# Mutating a nanobody against a bacterial NUDIX protein, one interface region at a time

## The target and its site

The target is a NUDIX domain-containing protein from Gammaproteobacteria, and the sequence used here may be only one domain of it. NUDIX proteins are best known as hydrolases that act on nucleoside diphosphate compounds. The binder is a nanobody of 120 residues.

Target sequence: MSSAEVLASVDIVALRLNPGHGLELLLIRRAQAPFAGQWALPGVLVNGRSADHSLDDAAVRALRDKARLEPAYLEQVATVGNAVRDPRGWSLSVFYLVLV

Starting nanobody: QVQLQESGGGLVQPGGSLRLSCTASESDGLILFMGWYRQISGKERELVARINALNGLADYSDSVKGRFTITRDNTKNTVYLQMNSLKRGDTAVYYCNALVFQGGVVPDIWGQGTQVTVSS

Backbone model:
Amino acid sequence: MSSAEVLASVDIVALRLNPGHGLELLLIRRAQAPFAGQWALPGVLVNGRSADHSLDDAAVRALRDKARLEPAYLEQVATVGNAVRDPRGWSLSVFYLVLV
Amino acid sequence: QVQLQESGGGLVQPGGSLRLSCTASESDGLILFMGWYRQISGKERELVARINALNGLADYSDSVKGRFTITRDNTKNTVYLQMNSLKRGDTAVYYCNALVFQGGVVPDIWGQGTQVTVSS
């Protein structure tokens, strides 16, 4: 009997205060089926093999690669983990807040 | 899926006040924003106020700044809209809205709406 595997990800909540337009949230469109065209947060699976030595590293990579934003102040603001949040099975995500 | 329950609408005279509330049901995802939009008869739905559920920063349309205040009860997934100095032009159906991150996407969730009428 083996332990159940858990997917770990980091997702970015990037907020901008835009004078005259208020508070804005950065979303990206999913490019691939089956959910192509739907809005999502910029995010990555944690890659402990080579890219990420910490959760902060994954957050910076998600910000750079998915949001195309320069790193700034990053703050962990939530962690959500359970068996139903992701159709792939048990997963958790660490959410980082970024003011841009 | 998250469901939103609004309350607090009604009839009030110009200059008066009302307080709306909106409670989000339990969710397996993360609520990012909650707030209100309104639809004035014959017009498109427009933002009134919204609050980021993670850090409490709030945003208001120019037409309500200084008169309306949005607040959040961290313990109950509930937001309140205090509407002061109401004007006839504030008459509308007010819809609660939430942005929820679940399943890798951010769907918009809407309440059924509550009528606010400002009339002498």

Numbering simply counts along each chain, so nanobody positions do not follow a standard antibody scheme.

The site on the target is mostly a greasy sheet surface. Its strands contribute Val13, Leu15, Leu23, Leu25, Val77, Val80, Phe95, Leu97 and Leu99, while nearby loops add Leu27, Phe35, Leu41 and Val84. Polar and charged groups are scattered among them, including the target's Asp11, Arg30, Gln38, Asn82 and Arg85. The nanobody covers this surface with CDR1 (around residues 28 to 33), CDR2 (50 to 59) and CDR3 (99 to 107).

Nobody has measured binding here: the structures and the effects described below all come from a structure prediction model. Each variant is compared with the baseline, meaning the best design so far.

## Around target Gly22 and Asp11

The first variant is Asp59Ile/Phe101Ile, and its predicted effect is strongly negative, so the baseline stays. In the baseline, the nanobody's Asp59 lies against the target's Gly22 and its side chain hydrogen-bonds to the backbone of Leu23. Phe101, in CDR3, covers the target's Asp11, Leu41 and Phe95. With both changed, the model finds no placement it trusts. Isoleucine cannot make the hydrogen bond that aspartate makes, which may contribute, but the two mutations are not separated.

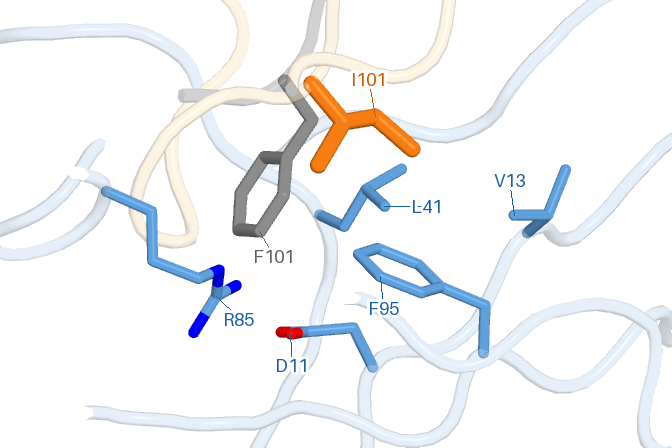
Close-up of Phe101Ile, with the old side chain in gray, the new one in orange and target residues including Asp11, Leu41 and Phe95 in blue. Only one of the repeated predictions is pictured each time, with dashes for its possible hydrogen bonds; the text goes by what most predictions agree on, which may be fewer bonds.

Next comes Asp28Glu/Leu32Phe/Gly104Ala, which is predicted to destabilize the complex severely; the baseline is kept. Before the change, the nanobody's Asp28 uses its backbone to hydrogen-bond with the target's Asn82 and rests on Val84. Leu32 sits on the target's Leu41, and Gly104 is only marginally near Arg30 and Ala40. None of these contacts can be traced in the variant, whose pose is unreliable. Phenylalanine is bulkier than leucine and may crowd position 32, though any of the three mutations could be responsible.

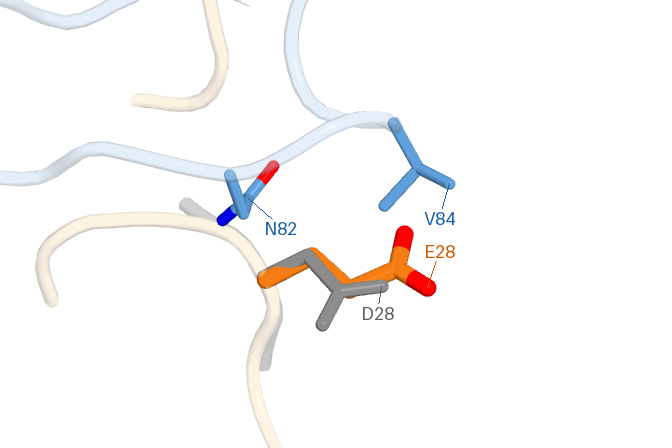
Close-up of Asp28Glu, with the target's Asn82 and Val84.

## The CDR2 surface

Asn55Ser is a single mutation, and it is expected to enhance affinity, so the variant becomes the new baseline. Asn55 of the nanobody lies at the fringe of the target's Leu15, Leu97 and Leu99 without engaging any of them firmly. Serine in its place settles against Leu97. A likely reason is that the smaller side chain, with less polar bulk, is easier to accommodate beside leucines. Because nothing else changes, the predicted gain belongs to this mutation.

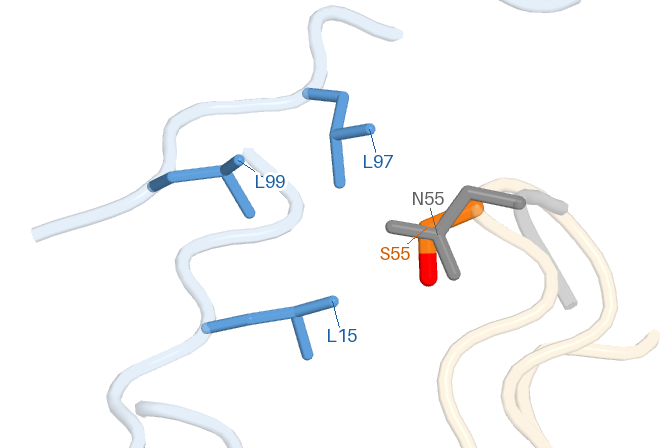
Close-up of Asn55Ser, with the target's Leu15, Leu97 and Leu99.

Arg50Ile/Phe101Tyr is expected to reduce affinity, and the baseline does not move. In the baseline, the nanobody's Arg50 side chain hydrogen-bonds to the backbone of the target's Leu23; Ile50 has no lasting contact at all. Tyr101, by contrast, keeps the contacts of Phe101 with Asp11, Leu41 and Phe95, adds Ala40, and gains a hydrogen bond to Asp11. Asp59 also loses its contact with Gly22. The contacts point to the missing arginine as the likelier cause, since isoleucine cannot replace its hydrogen bond, but this pair alone does not prove it.

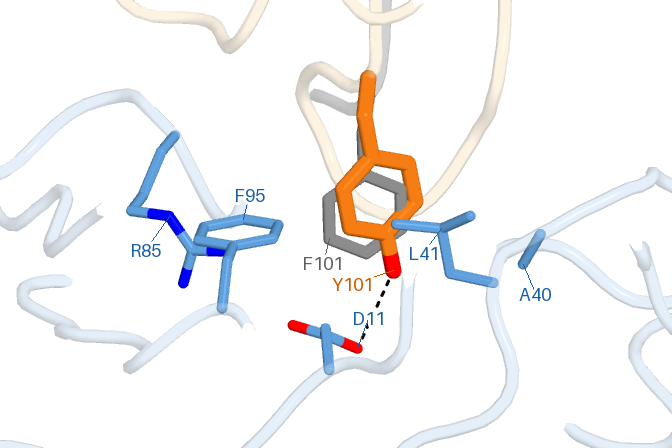
Close-up of Phe101Tyr, with target residues including Asp11, Ala40, Leu41 and Phe95.

## The middle of CDR1 and the rim of CDR2

For Phe33Glu/Val106Tyr the predicted effect is negative, and large; the variant is dropped. The nanobody's Phe33 is buried among the target's Leu15, Leu23 and Leu25. Val106 lies on Ala40 and pairs backbone to backbone with Trp39. Neither set of contacts survives in a form the model can vouch for. Placing a negative charge among three leucines is plausibly costly, yet the larger tyrosine at 106 may matter too.

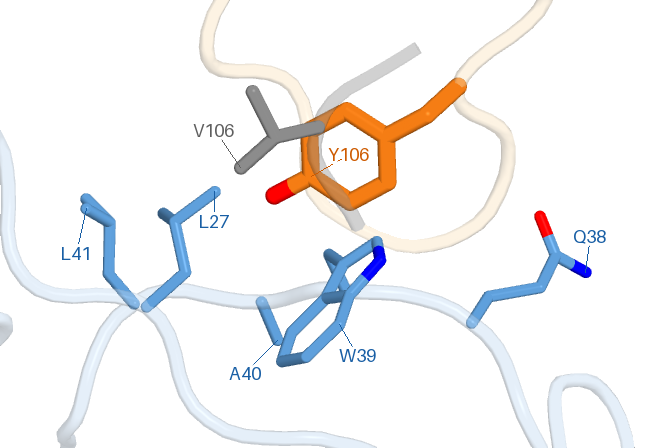
Close-up of Val106Tyr, laid onto the earlier design's pose, with target residues including Trp39, Ala40 and Leu41.

Ala53Thr/Ala58Thr is predicted to stabilize the complex, and it becomes the baseline. Both alanines belong to CDR2, and neither has a lasting contact with the target. Thr53 has none either, while Thr58 comes just within reach of the target's Leu23. That is too little to explain the predicted gain, and the two mutations are never tested apart, so the credit remains shared.

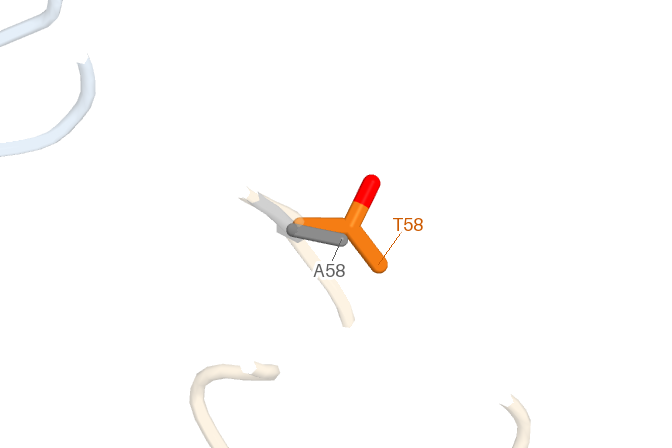
Close-up of Ala58Thr, where no target residue is near enough to be drawn.

## The end of CDR3, facing target Phe35 and Gln38

The predicted effect of Val105Ile is neutral, so the baseline is unchanged. The nanobody's Val105 rests on the target's Phe35 and Gln38, and isoleucine rests on the same two residues. The two side chains are both aliphatic and differ by one carbon, which fits the lack of any clear difference.

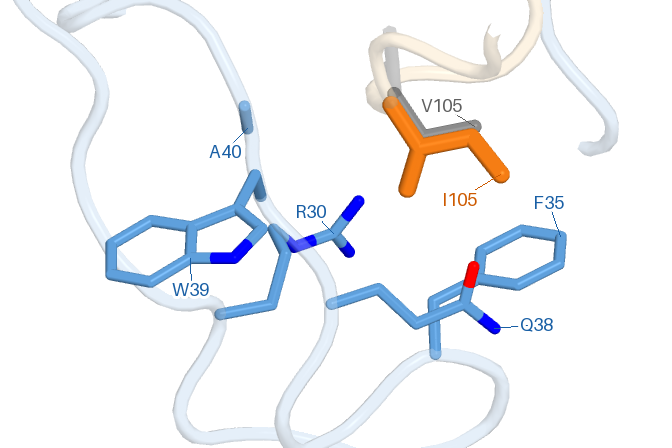
Close-up of Val105Ile, with target residues including Phe35, Gln38 and Trp39.

Leu32Ile/Val105Ile/Pro107Gln brings that mutation back with two others, and is expected to enhance affinity. It is the new baseline. Ile32 touches the target's Leu25 as well as Leu41, and the nanobody's Phe101 now reaches Ala40. Against that, Leu30 gives up Ala78 and Val80. Ile105 keeps the contacts of Val105, and position 107 has no steady contact before or after. The contacts move in both directions, so they do not settle which mutation, or which combination, brings the gain.

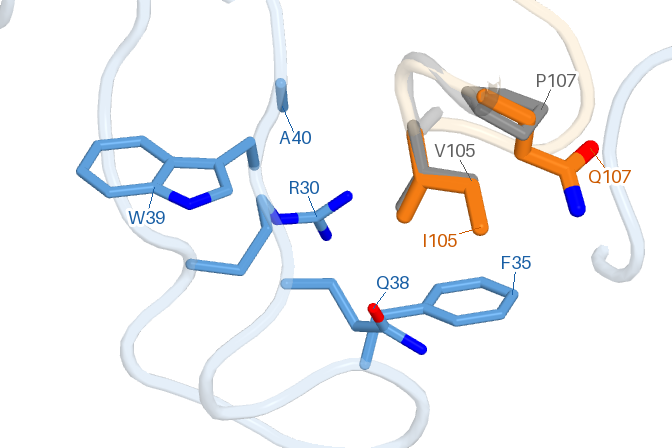
Close-up of Val105Ile and Pro107Gln, with target residues including Phe35, Gln38 and Trp39.

## From the leucine strands to target Arg30

Ile32Lys/Asn52Leu is predicted to destabilize the complex by a wide margin, and the baseline holds. Ile32 loses its contacts with the target's Leu25 and Leu41 when it becomes lysine, and Asn52 loses Leu15 when it becomes leucine. The disturbance spreads: Asp28 lets go of Asn82 and Val84, and Phe33 loses Leu23. New contacts, from the nanobody's Ile31 to Phe95, Phe101 to Leu25 and Gly104 to the Leu41 backbone, do not compensate. A charged lysine is probably a poor match for a leucine-lined spot, although the share due to Asn52Leu is unknown.

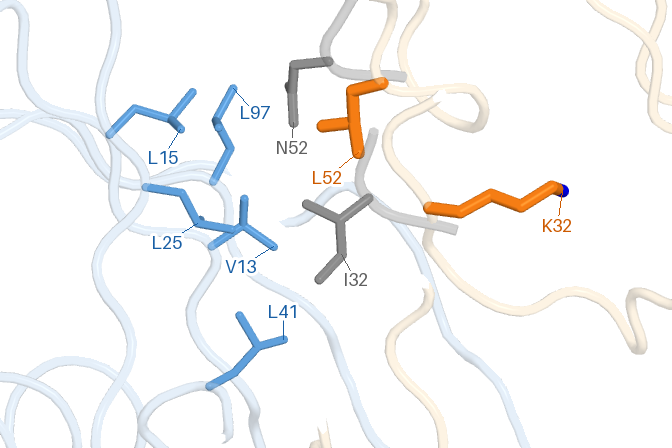
Close-up of Ile32Lys and Asn52Leu, with target residues including Leu15, Leu25 and Leu41.

With Leu30Asn/Leu54Ile/Gly104Ser, affinity is expected to fall sharply, and the variant is set aside. In the baseline, the nanobody's Leu30 lies on the target's Phe95, Leu54 covers Val13 and Val77, and the backbone of Gly104 hydrogen-bonds to Arg30. The variant has no dependable pose in which to look for these. Asparagine is a polar substitute for leucine beside Phe95, which may hurt, but the three mutations cannot be disentangled.

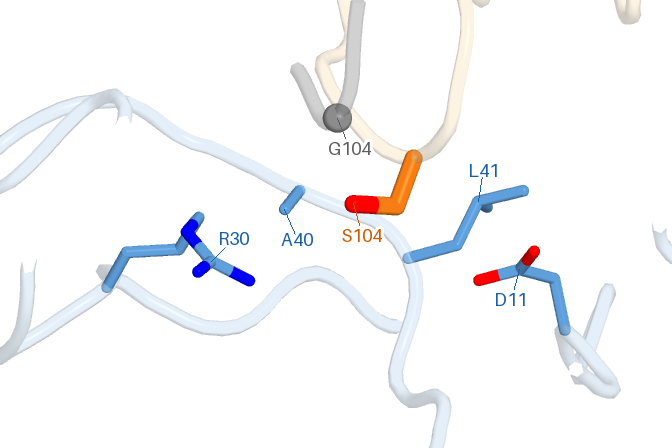
Close-up of Gly104Ser, with target residues including Arg30, Ala40 and Leu41.

## The tip of CDR1 at target Asn82

Asp28Asn leaves the predicted affinity essentially where it was, and the baseline stands. Asn28 keeps both contacts of the original aspartate: the backbone hydrogen bond to the target's Asn82 and the packing against Val84. Since the hydrogen bond comes from the nanobody's backbone, it probably depends little on which side chain is present.

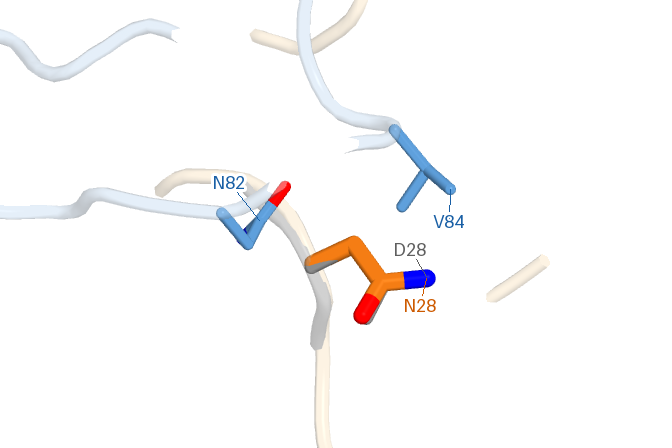
Close-up of Asp28Asn, with the target's Asn82 and Val84.

Asp28Ala/Leu30Ala/Phe101Leu has a strongly negative predicted effect, and the baseline survives. Three regions change at once: the Asn82 and Val84 contacts of Asp28, the Phe95 contact of Leu30, and the broad patch of Asp11, Ala40, Leu41 and Phe95 under the nanobody's Phe101. The model offers no credible pose for the result. Two of the mutations shrink greasy side chains, which probably leaves the surface less well covered, though the blame cannot be divided.

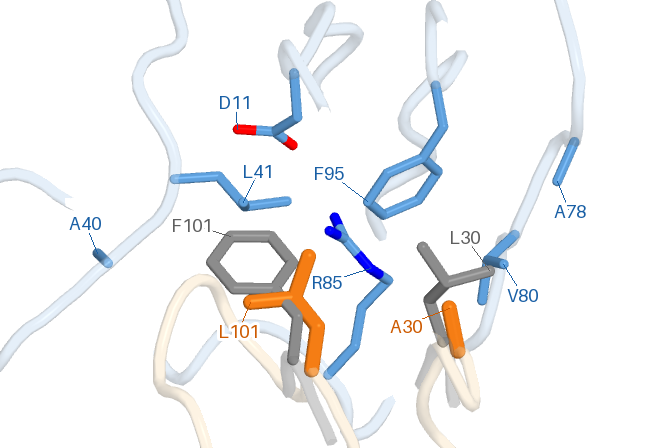
Close-up of Phe101Leu and Leu30Ala, with target residues including Asp11, Leu41, Val80 and Phe95.

Asp28Thr/Phe101Tyr/Gly103Arg is predicted to make no real difference, so it is not carried forward. Thr28 retains the contacts with the target's Asn82 and Val84. Tyr101 keeps the whole patch under Phe101 and adds a hydrogen bond to Asp11. Arg103 preserves the backbone pairing with Arg85, hydrogen-bonds through its side chain to the backbone of Val84, and touches Pro87. Elsewhere, Asp59 loses Gly22, and Val106 exchanges Leu41 for Trp39. The gains and losses may roughly cancel.

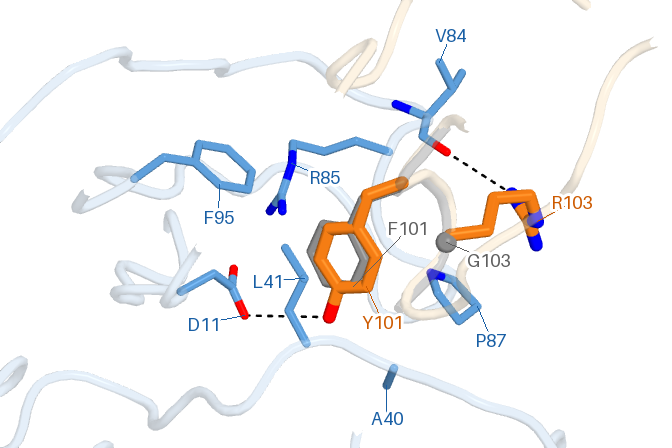
Close-up of Phe101Tyr and Gly103Arg, with target residues including Asp11, Val84, Arg85 and Pro87.

Asp28Lys is also expected to leave affinity unchanged, and the baseline remains. The mutation reverses the charge at the tip of CDR1, yet Lys28 still makes the backbone hydrogen bond to the target's Asn82 and still packs against Val84. The charge of this side chain therefore seems to matter little here.

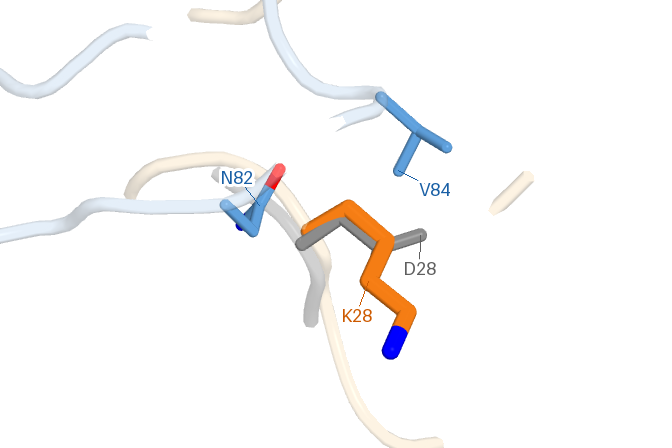
Close-up of Asp28Lys, with the target's Asn82 and Val84.

For Asp28Ile/Ile32Leu/Leu99Lys the predicted effect is again flat, and the baseline is retained. Ile28 holds the same two contacts as aspartate. Leu32 trades the target's Leu25 for Val13 while staying on Leu41, Lys99 remains as loosely placed near Leu25 as Leu99 was, and the nanobody's Leu30 picks up Val80. Leucine and isoleucine are similar in size and greasiness, so position 32 can plausibly take either.

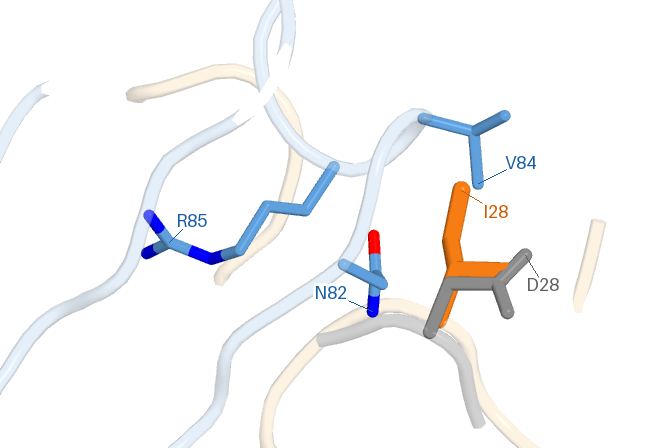
Close-up of Asp28Ile, with the target's Asn82, Val84 and Arg85.

Asp28Asn/Asp59Glu/Gly103Arg shows no meaningful predicted change, and the baseline stays in place. Every listed contact is kept: Asn28 with the target's Asn82 and Val84, Glu59 with Gly22 and Leu23 including the side-chain hydrogen bond to the Leu23 backbone, and Arg103 with the backbone of Arg85. Glutamate has the same acidic group as aspartate, which probably explains why it can stand in at position 59.

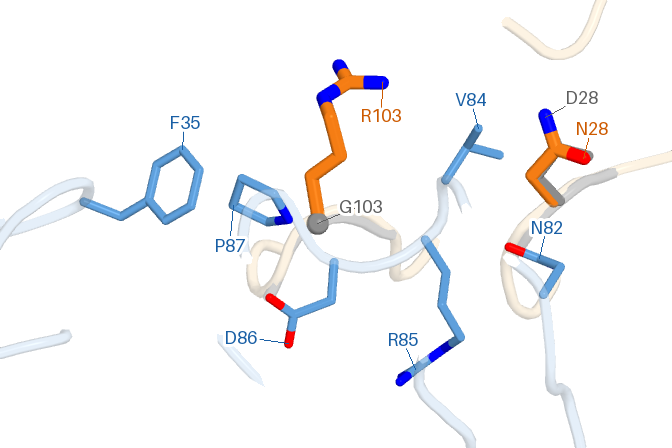
Close-up of Asp28Asn and Gly103Arg, with target residues including Asn82, Val84, Arg85 and Asp86.

## The CDR3 turn and the middle of CDR2

Gly29Phe/Gly104His/Ile105Ala is predicted to be neutral overall, so the baseline is kept. Phe29 packs against the target's Arg85, where Gly29 had only a glancing approach to Val80. His104 loses the backbone hydrogen bond to Arg30 and hovers near several residues, Ala105 keeps Gln38 but not Phe35, and Val106 swaps Ala40 and Leu41 for Trp39. The new aromatic contact may offset some of these losses, but the contacts do not prove it.

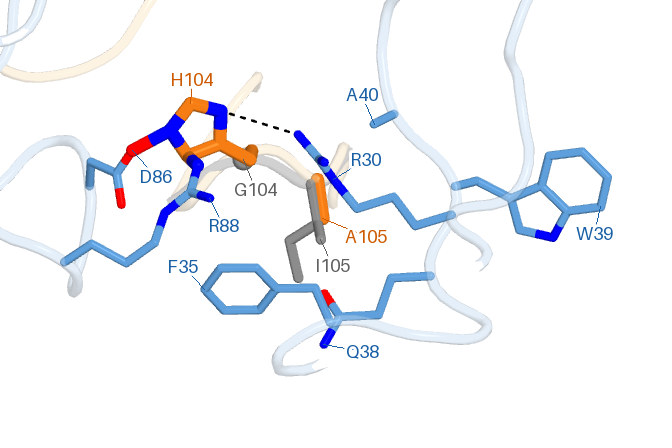
Close-up of Gly104His and Ile105Ala, with target residues including Arg30, Phe35, Gln38 and Ala40.

Leu30Glu/Gly103Arg is expected to reduce affinity, and the variant is rejected. Glu30 still touches the target's Phe95, and Arg103 adds a side-chain hydrogen bond to the backbone of Val84. However, Asp28 loses its hydrogen bond to Asn82, and Ile32 moves from Leu41 to Val13. Gly103Arg also occurs in two neutral variants, so suspicion falls on Leu30Glu: a charged side chain is probably less at ease beside Phe95 than a greasy one.

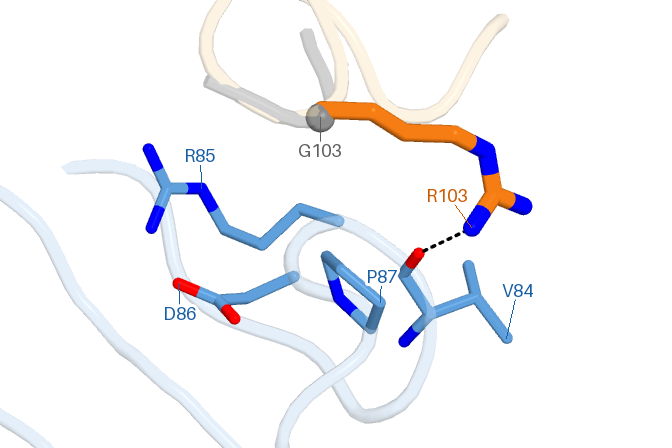
Close-up of Gly103Arg, with the target's Val84, Arg85, Asp86 and Pro87.

Leu54Ala has a neutral predicted effect, and the baseline does not change. The nanobody's Leu54 covers the target's Val13 and Val77, whereas the smaller alanine reaches only Val77. Val106 gains a contact with Trp39, which may make up for part of the loss.

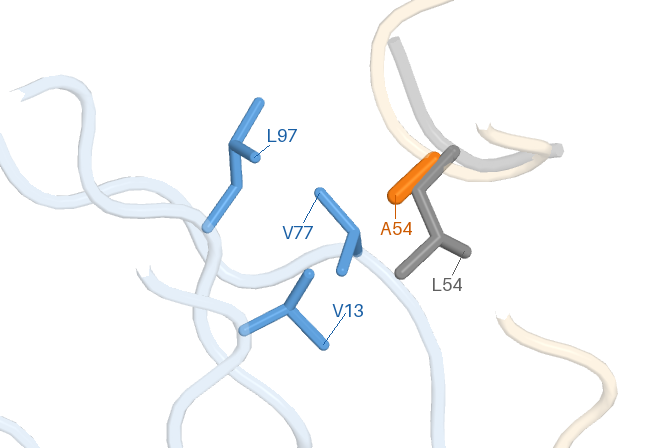
Close-up of Leu54Ala, with the target's Val13, Val77 and Leu97.

The last baseline is the best design overall. It carries Leu32Ile, Ala53Thr, Asn55Ser, Ala58Thr, Val105Ile and Pro107Gln, and its predicted improvement over the starting nanobody is large.

Final nanobody: QVQLQESGGGLVQPGGSLRLSCTASESDGLIIFMGWYRQISGKERELVARINTLSGLTDYSDSVKGRFTITRDNTKNTVYLQMNSLKRGDTAVYYCNALVFQGGIVQDIWGQGTQVTVSS

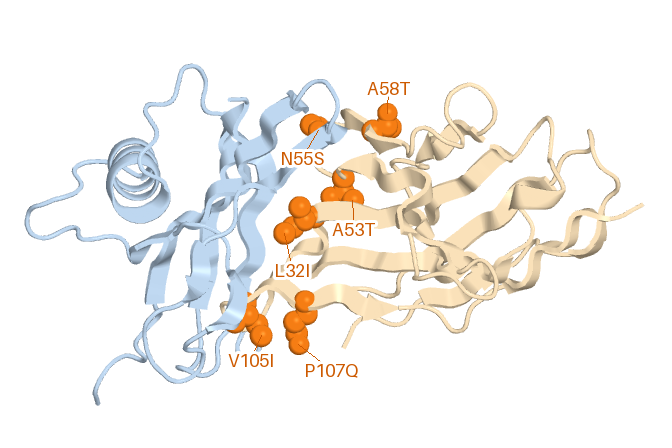
The whole final complex, with the target in pale blue, the nanobody in pale orange and the side chains that differ from the start as orange spheres.

## What this target wants from a binder

The predictions favor a greasy nanobody face over the target's leucine-rich strands, anchored by a few polar contacts. At position 101, they favor a broad aromatic: Phe works, and Tyr is tolerated in a neutral variant, while Ile and Leu appear only in combinations that fail. Phe33 fills the space among the target's Leu15, Leu23 and Leu25, and a charge there is best avoided, although Glu was tried only alongside Val106Tyr. Position 32 accepts Leu or Ile; Lys and Phe both occur in failed combinations. Position 30 looks best as Leu, since Asn, Ala and Glu all coincide with losses.

The polar anchors sit mainly at the target's Leu23 backbone. An acid at position 59, either Asp or Glu, keeps that hydrogen bond, and Arg50 probably deserves to stay. Ser55 is the clearest improvement, because it was tested alone. Thr53 and Thr58 are favored as a pair, for reasons the contacts do not reveal.

Other positions are more forgiving. Position 28 keeps its contacts as Asn, Lys, Thr or Ile, position 54 tolerates Ala, and position 105 accepts Val or Ile. Arg at 103 adds contacts without a predicted gain. Position 104 is less clear, with His in a neutral variant but Ala and Ser in failed ones. Overall, the predictions advise against placing charge or removing bulk where the nanobody meets the greasy strands, and they suggest that an added contact does not by itself make a better binder.